Minibinder designs against a DUF1330 domain-containing protein from Pseudomonadota

Target sequence: MENLLQPTGDQVRAFRNRQSGEPIAMLNLLKFKSHATYEDGRDSSLSGREAYALYAKNFREIMEPEGVTILYSGDVRGLLIGHGDDLWDAVALIRYPNTQVMLDMLRNEAYQAAQHHRAAGLEGQLLVECGEGFGF

Starting binder sequence: SWPFWLLFAYIWLQFGDLVDEEIDKISDGGEKDIDKAVEKIFKAVKKELKDYDVDEDLVRKVIRSMIKEGLEEKKKKKKN

Predicted starting complex, target first:
């Protein structure tokens, strides 16, 4: 599996085509840089996790009032079943009530302004779309 | 200002049908055809985002990237 920072066109197109107005759960599997590296070249004493936390705090403040829910977030501690190298550092499971809320988020100036913290802290991620409800 | 990838995702989500329609119209993939598609999509995006501060050069750059990616996907489908 390859951790990246941005979606491809095919991924966004497929995402758009799956939408039916139902809520969307997004599973974030996050790998942090050891040290924050800002695009503007500023010196920072923050770890990657600490820089990402600035982005995450801003995300919560903007989006929870709009109906977004943090269903879970927490540290990865290890594998209990399976094998693999280079595990993710953290998980965040975020519920969006609909696609319009996501569009509103992308247009939000404060959300846009906080993206440099995400870029500074995040080495890469998977972002996995999950449906509404209970599969079992 | 808008980061490139946020604007990329936004335009696909909001204008994906228009982008797909314009890509389908491009037969040979020449720069004139690409330029025409960019400007048509750009006009729609500018109208939608008229109340927001967005860099017009960035919008065109994002749209061009979307079209070129879509044209590459058309080439792959012809090979199959």
């Amino acid at each position: 599996m390859e951790n990246l920072l941005q979606p491809t066109g095919d991924q966004v197109r497929a995402f758009r085509n799956r939408q039916s107005g139902e809520p969307i759960a997004m599973l974030n599997l996050l790998k942090f840089k050891s040290h924050a590296t800002y695009e503007d070249g500023r010196d920072s004493s923050l770890s990657g996790r600490e820089a990402y936390a600035l982005y995450a705090k801003n995300f919560r403040e903007i989006m929870e009032p709009e109906g977004v829910t943090i269903l879970y977030s927490g540290d990865v501690r290890g594998l209990l079943i399976g094998h693999g190298d280079d595990l993710w550092d953290a998980v965040a499971l975020i519920r969006y009530p609909n696609t319009q809320v996501m569009l509103d988020m992308l247009r939000n100036e404060a959300y846009q302004a906080a993206q440099h913290h995400r870029a500074a802290g995040l080495e890469g991620q998977l972002l996995v779309e999950c449906g509404e409800g209970f599969g079992f | 200002s808008w980061p490139f990838w946020l604007l990329f995702a936004y335009i696909w989500l909001q204008f994906g049908d228009l982008v797909d329609e314009e890509i389908d119209k491009i037969s040979d993939g020449g720069e004139k055809d690409i330029d025409k598609a960019v400007e048509k999509i750009f006009k729609a995006v500018k109208k939608e985002l008229k109340d927001y501060d967005v860099d017009e050069d960035l919008v065109r750059k994002v749209i061009r990237s979307m079209i070129k990616e879509g044209l590459e996907e058309k080439k792959k489908k012809k090979k199959n």

None of these binders has been made or tested, and every structure and outcome is a computed prediction.

1. The binder takes tryptophan in place of both Ala9 and Leu13 in its first helix, with tyrosine in place of Glu69 and isoleucine in place of Glu73 in its third: a probable impairment to binding. The tryptophans reach the target's Met102, but position 13 leaves target Val12, Tyr69 cannot keep the glutamate's hydrogen bond to the backbone of target Gly9, and binder Asp20 loses its salt bridge to target Arg16. The added bulk may cost these polar contacts more than it repays. The starting design remains the current lead.

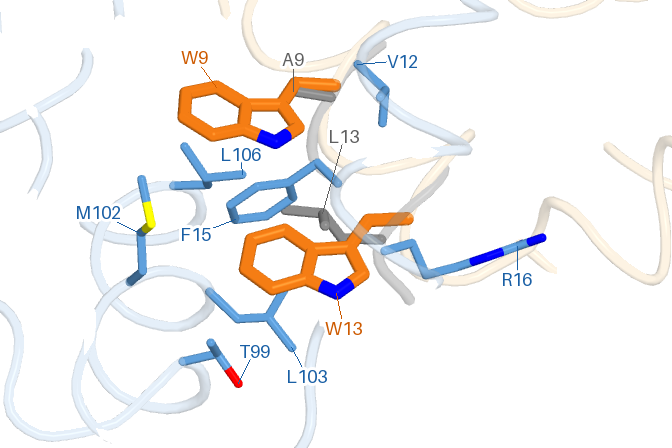
Tryptophans at binder positions 9 and 13 near target Val12, Phe15, Met102 and Leu106, with old side chains gray, new ones orange and target residues blue. In every panel, a dashed line is a polar contact in that particular model; the description keeps to bonds found in a majority of the models.

2. With valine in place of Leu13, methionine in place of Ile23, serine in place of Glu69 and leucine in place of Glu73, the design looks like a far worse binder in prediction. No reliable bound arrangement emerges. Binder Leu13 lies against the target's Val12, Phe15, Arg16 and Leu103, and the shorter valine may underfill that largely hydrophobic patch, though any of the edits could contribute.

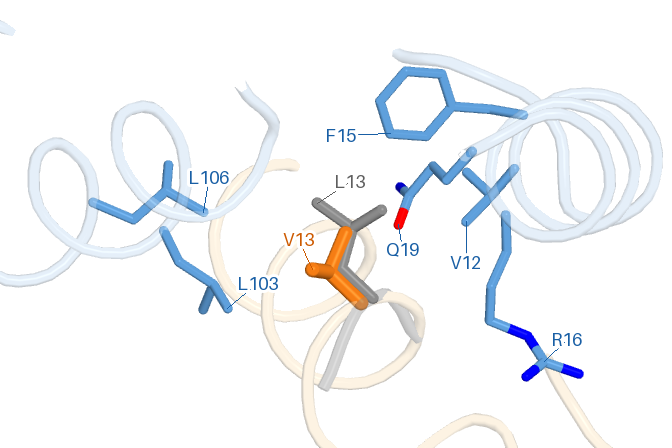
Valine in place of binder Leu13, near target Val12, Phe15, Arg16 and Leu103.

3. After lysine goes in place of Asp20 and tyrosine in place of Leu49, in the second helix, predicted affinity is much lower. Binder Asp20 forms salt bridges with the target's Arg13 and Arg16, whereas lysine brings a positive charge that they probably repel. Tyr49 only grazes target Arg107, which also loses its contacts with binder Glu48 and Tyr52.

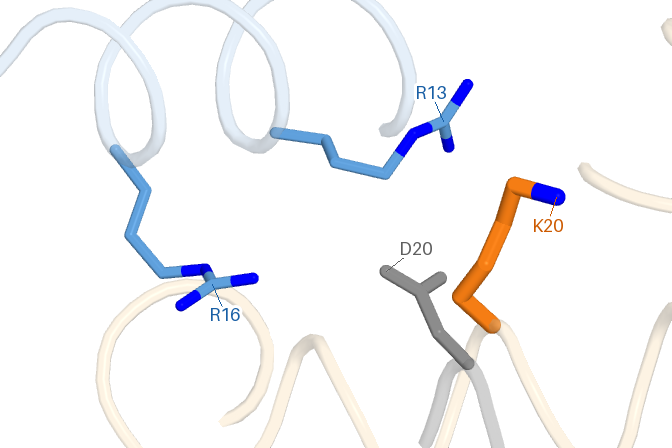
Lysine in place of binder Asp20, beside target Arg13 and Arg16.

4. Lysine in place of Gln14, with glutamine in place of Tyr52 in the loop after the second helix, gives a predicted gain in affinity. Lys14 largely leaves target Leu103, while Gln52 still rests against target Arg107. That arginine parts from binder Leu49 but gains a hydrogen bond from Tyr10, a backbone hydrogen bond with Glu48 and a salt bridge with Asp51. Removing the ring at 52 may let these polar partners close in. Both edits carry forward as the current lead.

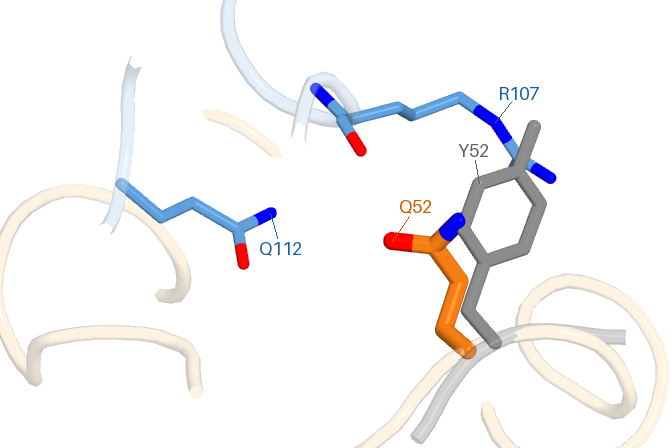
Glutamine in place of binder Tyr52, near target Arg107 and Gln112.

5. Tyrosine in place of Phe8 and methionine in place of Leu13 are probably a wash for binding. Tyr8 keeps the ring against the target's Thr8 and Gly9 and adds a hydrogen bond to the Gly9 backbone. Flexible, hydrophobic Met13 covers the same patch as leucine. Binder Asp20 loses its salt bridge to target Arg16, and Glu48 its backbone hydrogen bond to target Arg107, perhaps offsetting the new bond. The current lead stays.

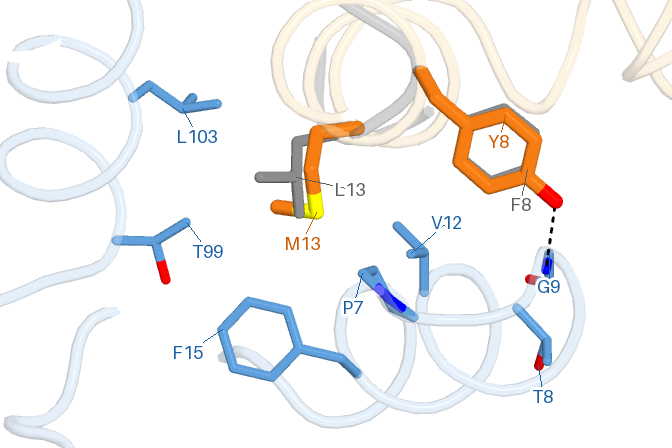
Tyrosine at binder position 8 and methionine at 13, with target Thr8, Gly9, Val12, Phe15 and Leu103.

6. The design with phenylalanine in place of both Ala9 and Tyr10, methionine in place of Leu13 and valine in place of Leu49 is expected to bind about as well as the current lead. Phe9 extends over the target's Val12, Phe15, Met102 and Leu106. Phe10 keeps target Leu106 but gives up Leu103 and, lacking a hydroxyl, the hydrogen bond to Arg107. Met13 again stands in for leucine, and Val49 stays marginal. Gains and losses may cancel, and no edit is kept.

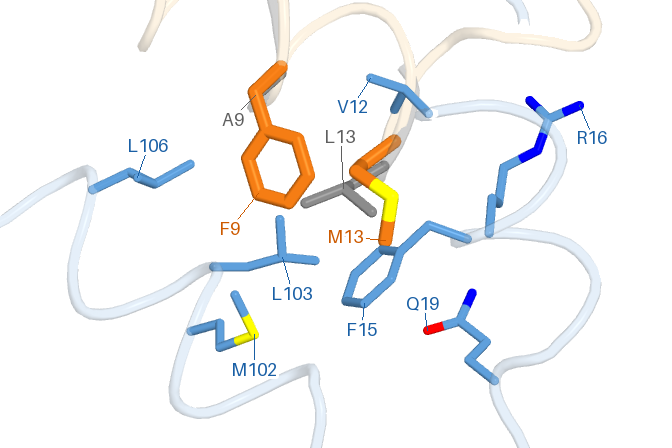
Phenylalanine at binder position 9 and methionine at 13, with target Val12, Phe15, Met102 and Leu106.

7. With alanine in place of Pro3 and threonine in place of Asp20, modelled affinity comes out lower. Proline, in the binder's opening loop, sits against the target's Gln112 and Gln115, and alanine makes no lasting contact. Uncharged Thr20 cannot form salt bridges with target Arg13 or Arg16. Either loss could explain the decline.

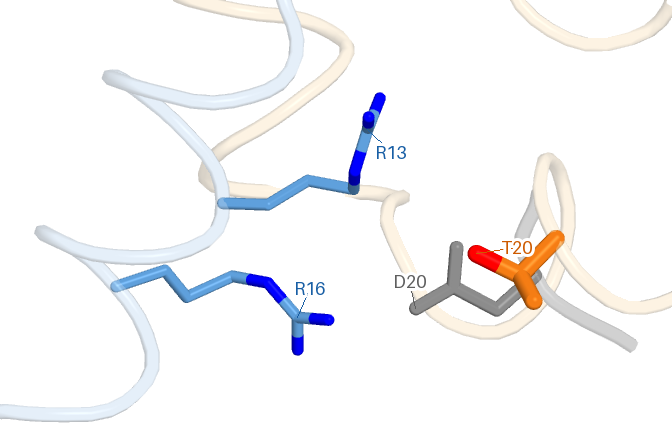
Threonine in place of binder Asp20, beside target Arg13 and Arg16.

8. Arginine in place of Lys14, lysine in place of both Gly16 and Gln52, and methionine in place of Glu73 bring a large predicted loss in affinity. The complex cannot be modelled with confidence. In the current lead, binder positions 16 and 52 lie by target Arg16 and Arg107 respectively, so charge repulsion is a plausible cause. Removing Glu73's negative charge near target Asp10 does not rescue the design.

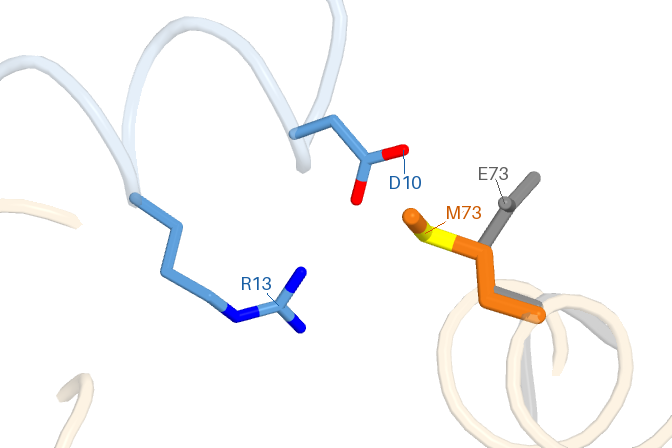
Methionine in place of binder Glu73 near target Asp10 and Arg13, with the variant laid onto the earlier design's pose.

9. Next come glutamine in place of Trp5, valine in place of Ala9, glutamate in place of Asp20 and aspartate in place of Glu48: a probable improvement in binding. Gln5 keeps contact with target Gln6, while Val9 takes over target Pro7 and sits against Leu106, which alanine only brushed. Glu20 retains the salt bridge to target Arg16 and now packs against Arg13. Asp48 preserves the bonds to target Arg107. Fuller packing at 9 with the acids retained may explain the gain, although no edit is isolated. All four enter the current lead.

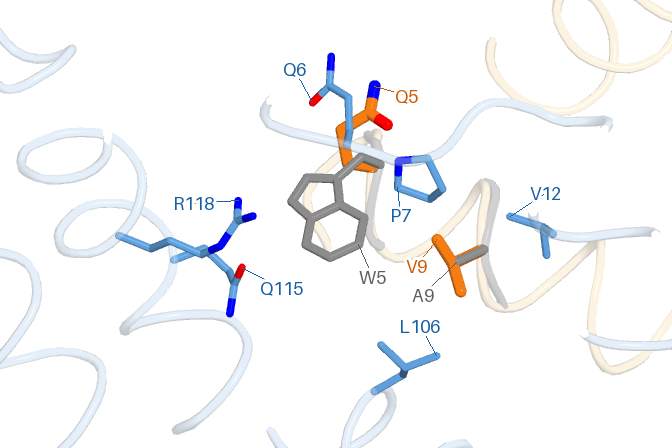
Glutamine at binder position 5 and valine at 9, with target Gln6, Pro7, Val12 and Leu106.

10. With phenylalanine in place of Leu58 and threonine in place of Glu73, both in the third helix, the design looks neither better nor worse in predicted binding. Position 58 stays clear of the target. Thr73 rests against target Asp10 without glutamate's like charge, so that repulsion may matter little, or its relief may be masked by small packing losses elsewhere. The current lead stands.

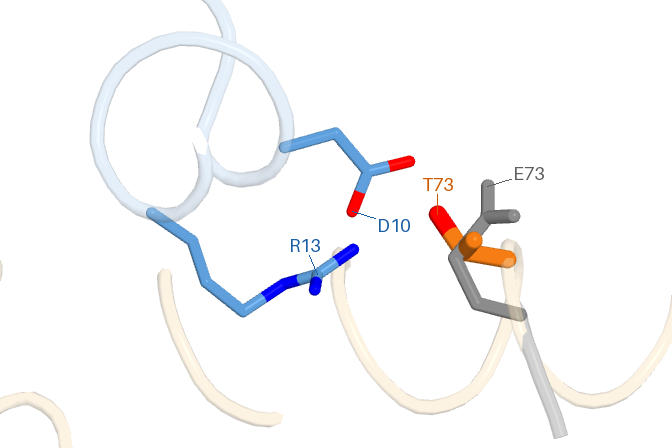
Threonine in place of binder Glu73, near target Asp10 and Arg13.

11. Following isoleucine in place of Leu6 and alanine in place of Val9, computed affinity is lower. Ile6 meets the same target residues as leucine: Leu106, Tyr111, Gln112 and Gln115. Ala9 loses target Pro7, while binder Trp2 leaves target Leu106 and binder Leu13 leaves target Val12 and Arg16. This supports a role for valine, although isoleucine's different branching could also loosen the fit.

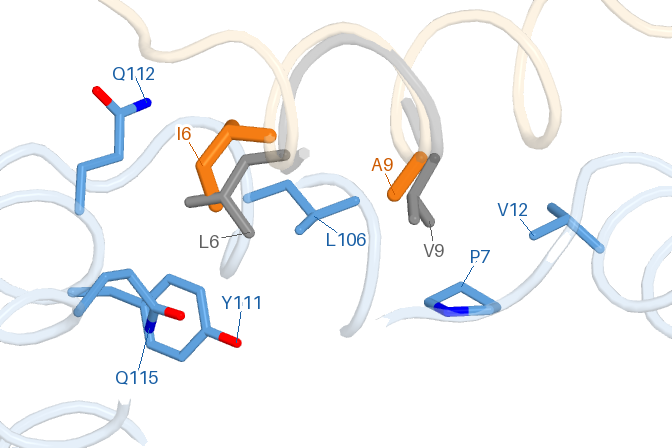
Isoleucine at binder position 6 and alanine at 9, with target Pro7, Leu106, Tyr111, Gln112 and Gln115.

12. Leucine in place of each of Gln5, Gly16 and Asp51, with serine in place of Asp53, yields a large predicted loss in affinity. Leu5 still touches target Gln6, and Ser53 gives up only a faint contact with target Glu109. Leu51 forfeits the salt bridge to target Arg107. Leu16 lies against target Arg13 and Arg16, and binder Glu20 loses its bridge to the latter. Hydrophobic packing appears to be a poor trade for charge pairing here.

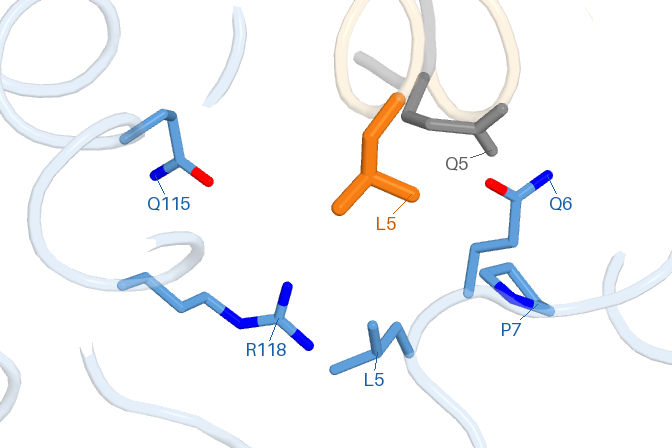
Leucine in place of binder Gln5, near target Gln6, Pro7 and Arg118.

13. Tryptophan in place of Gln5 and valine in place of Ile41 are probably neutral for binding. Position 41, in the second helix, has no lasting target contact, and the restored tryptophan touches target Gln6 just as glutamine does. This suggests that glutamine was not the main source of design 9's gain. The current lead is retained.

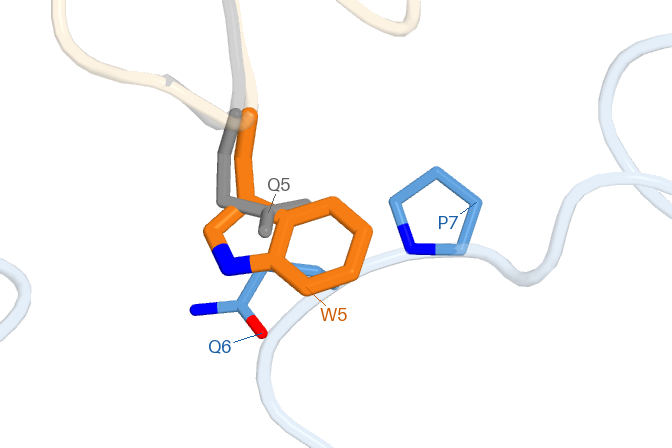
Tryptophan in place of binder Gln5, beside target Gln6 and Pro7.

14. The design with phenylalanine in place of Leu6, glutamine in place of Tyr10, isoleucine in place of Leu49 and glutamate in place of Gln52 is predicted to bind far worse than the current lead. Its placement on the target is too uncertain to show contacts. Phenylalanine may crowd the site between target Leu106 and Tyr111, while glutamine removes the ring that spans target Leu103, Leu106 and Arg107. The edits' separate effects are unknown.

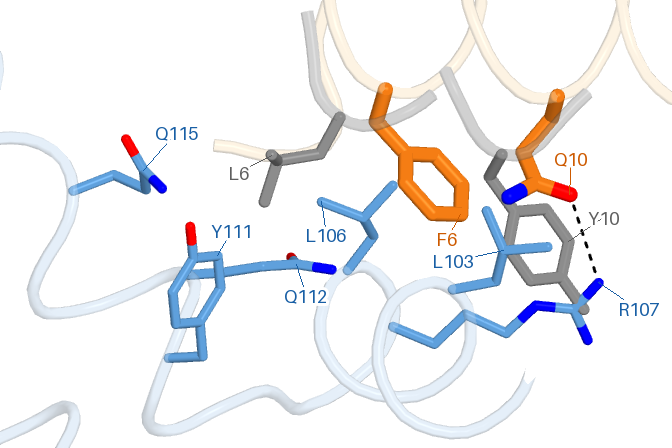
Phenylalanine at binder position 6 and glutamine at 10, with target Leu103, Leu106, Arg107 and Tyr111.

15. With methionine in place of Tyr10 and leucine in place of Glu69, expected affinity falls sharply. No dependable binding geometry is found. Neither new side chain can replace the old hydrogen bonds, from binder Tyr10 to target Arg107 and from binder Glu69 to the target's Gly9 backbone. Since design 6 tolerates phenylalanine at 10, the ring may matter more than the hydroxyl, although the edit at 69 could also be responsible.

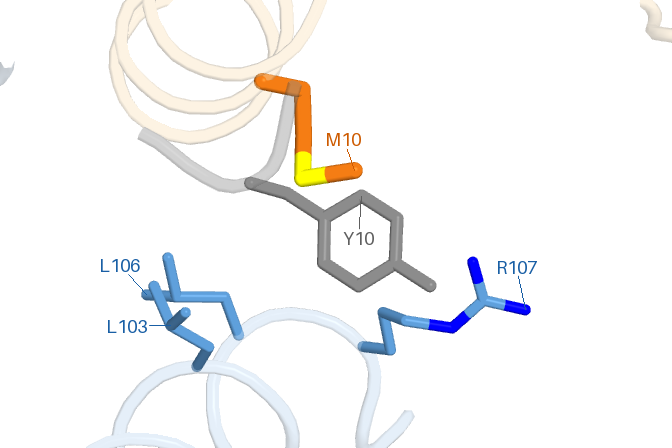
Methionine in place of binder Tyr10, near target Leu103, Leu106 and Arg107.

16. Tryptophan in place of Gln5, now with lysine in place of Asp28, produces no appreciable change in predicted affinity. Binder position 28 sits in a loop and does not engage the target. Trp5 reaches the target's Pro7 and Arg118 as well as Gln6, but the broader contact apparently adds little. Neither edit is kept.

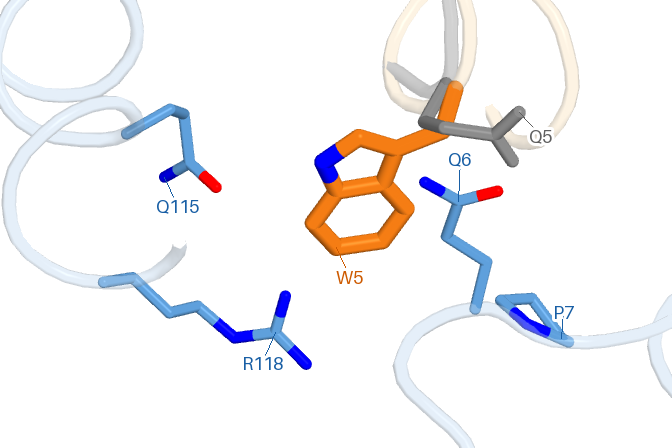
Tryptophan in place of binder Gln5, with target Gln6, Pro7, Gln115 and Arg118.

17. The binder takes tyrosine in place of Gly16 and asparagine in place of Glu73: a probable impairment to binding. Asn73 only skims target Asp10. Tyr16 hydrogen-bonds to target Arg13 and lies against Arg16, but binder Trp12 loses its packing on the former, while Leu13 and Glu20 lose their contacts with the latter. As in design 12, a side chain at 16 seems to displace the arginines' existing partners.

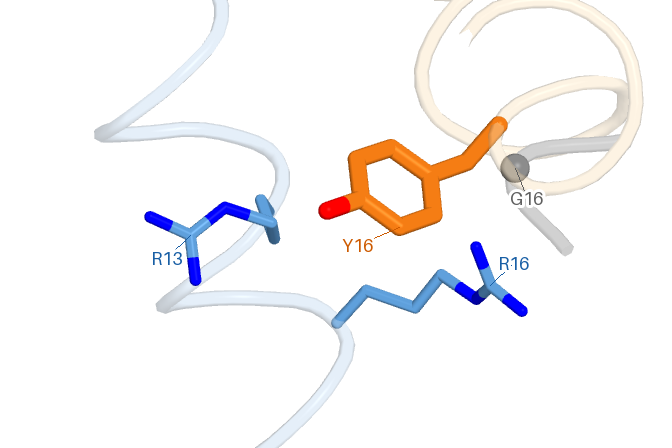
Tyrosine in place of binder Gly16, beside target Arg13 and Arg16.

The best design overall is design 9, which carries Gln5, Val9, Lys14, Glu20, Asp48 and Gln52. Its interface is modelled with confidence, and it is predicted to bind better than the starting design.

Final binder sequence: SWPFQLLFVYIWLKFGDLVEEEIDKISDGGEKDIDKAVEKIFKAVKKDLKDQDVDEDLVRKVIRSMIKEGLEEKKKKKKN

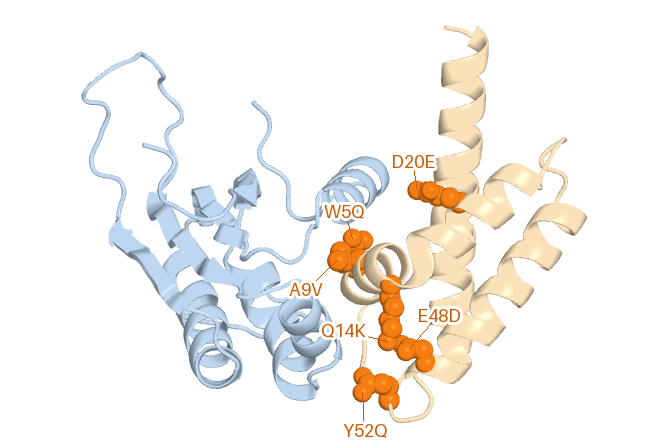
The whole final complex, with the target pale blue, the binder pale orange and side chains that differ from the start as orange spheres.

Most edits come in groups, so preferences at single positions are inferences. The predictions favor a first helix with well-fitted hydrophobic side chains facing the target's Pro7, Val12, Phe15, Leu103 and Leu106: leucine at binder position 6, valine at 9, an aromatic ring at 10 and leucine or methionine at 13. Binder Trp2, Pro3, Phe8 and Trp12 extend this surface, while position 5 accepts glutamine or tryptophan.

Around that core, the predictions favor acids facing the target's arginines: binder positions 17 and 20 for Arg16, and 48 and 51 for Arg107, with glutamine alongside at 52. Binder Glu69, bonded to the target's Gly9 backbone, is worth keeping, since every design that replaces it fares worse. The predictions argue against positive charge at binder positions 16, 20 and 52, against tryptophan or valine at 13, and against replacing Gly16 with a bulky residue that gains contacts at the expense of a salt bridge.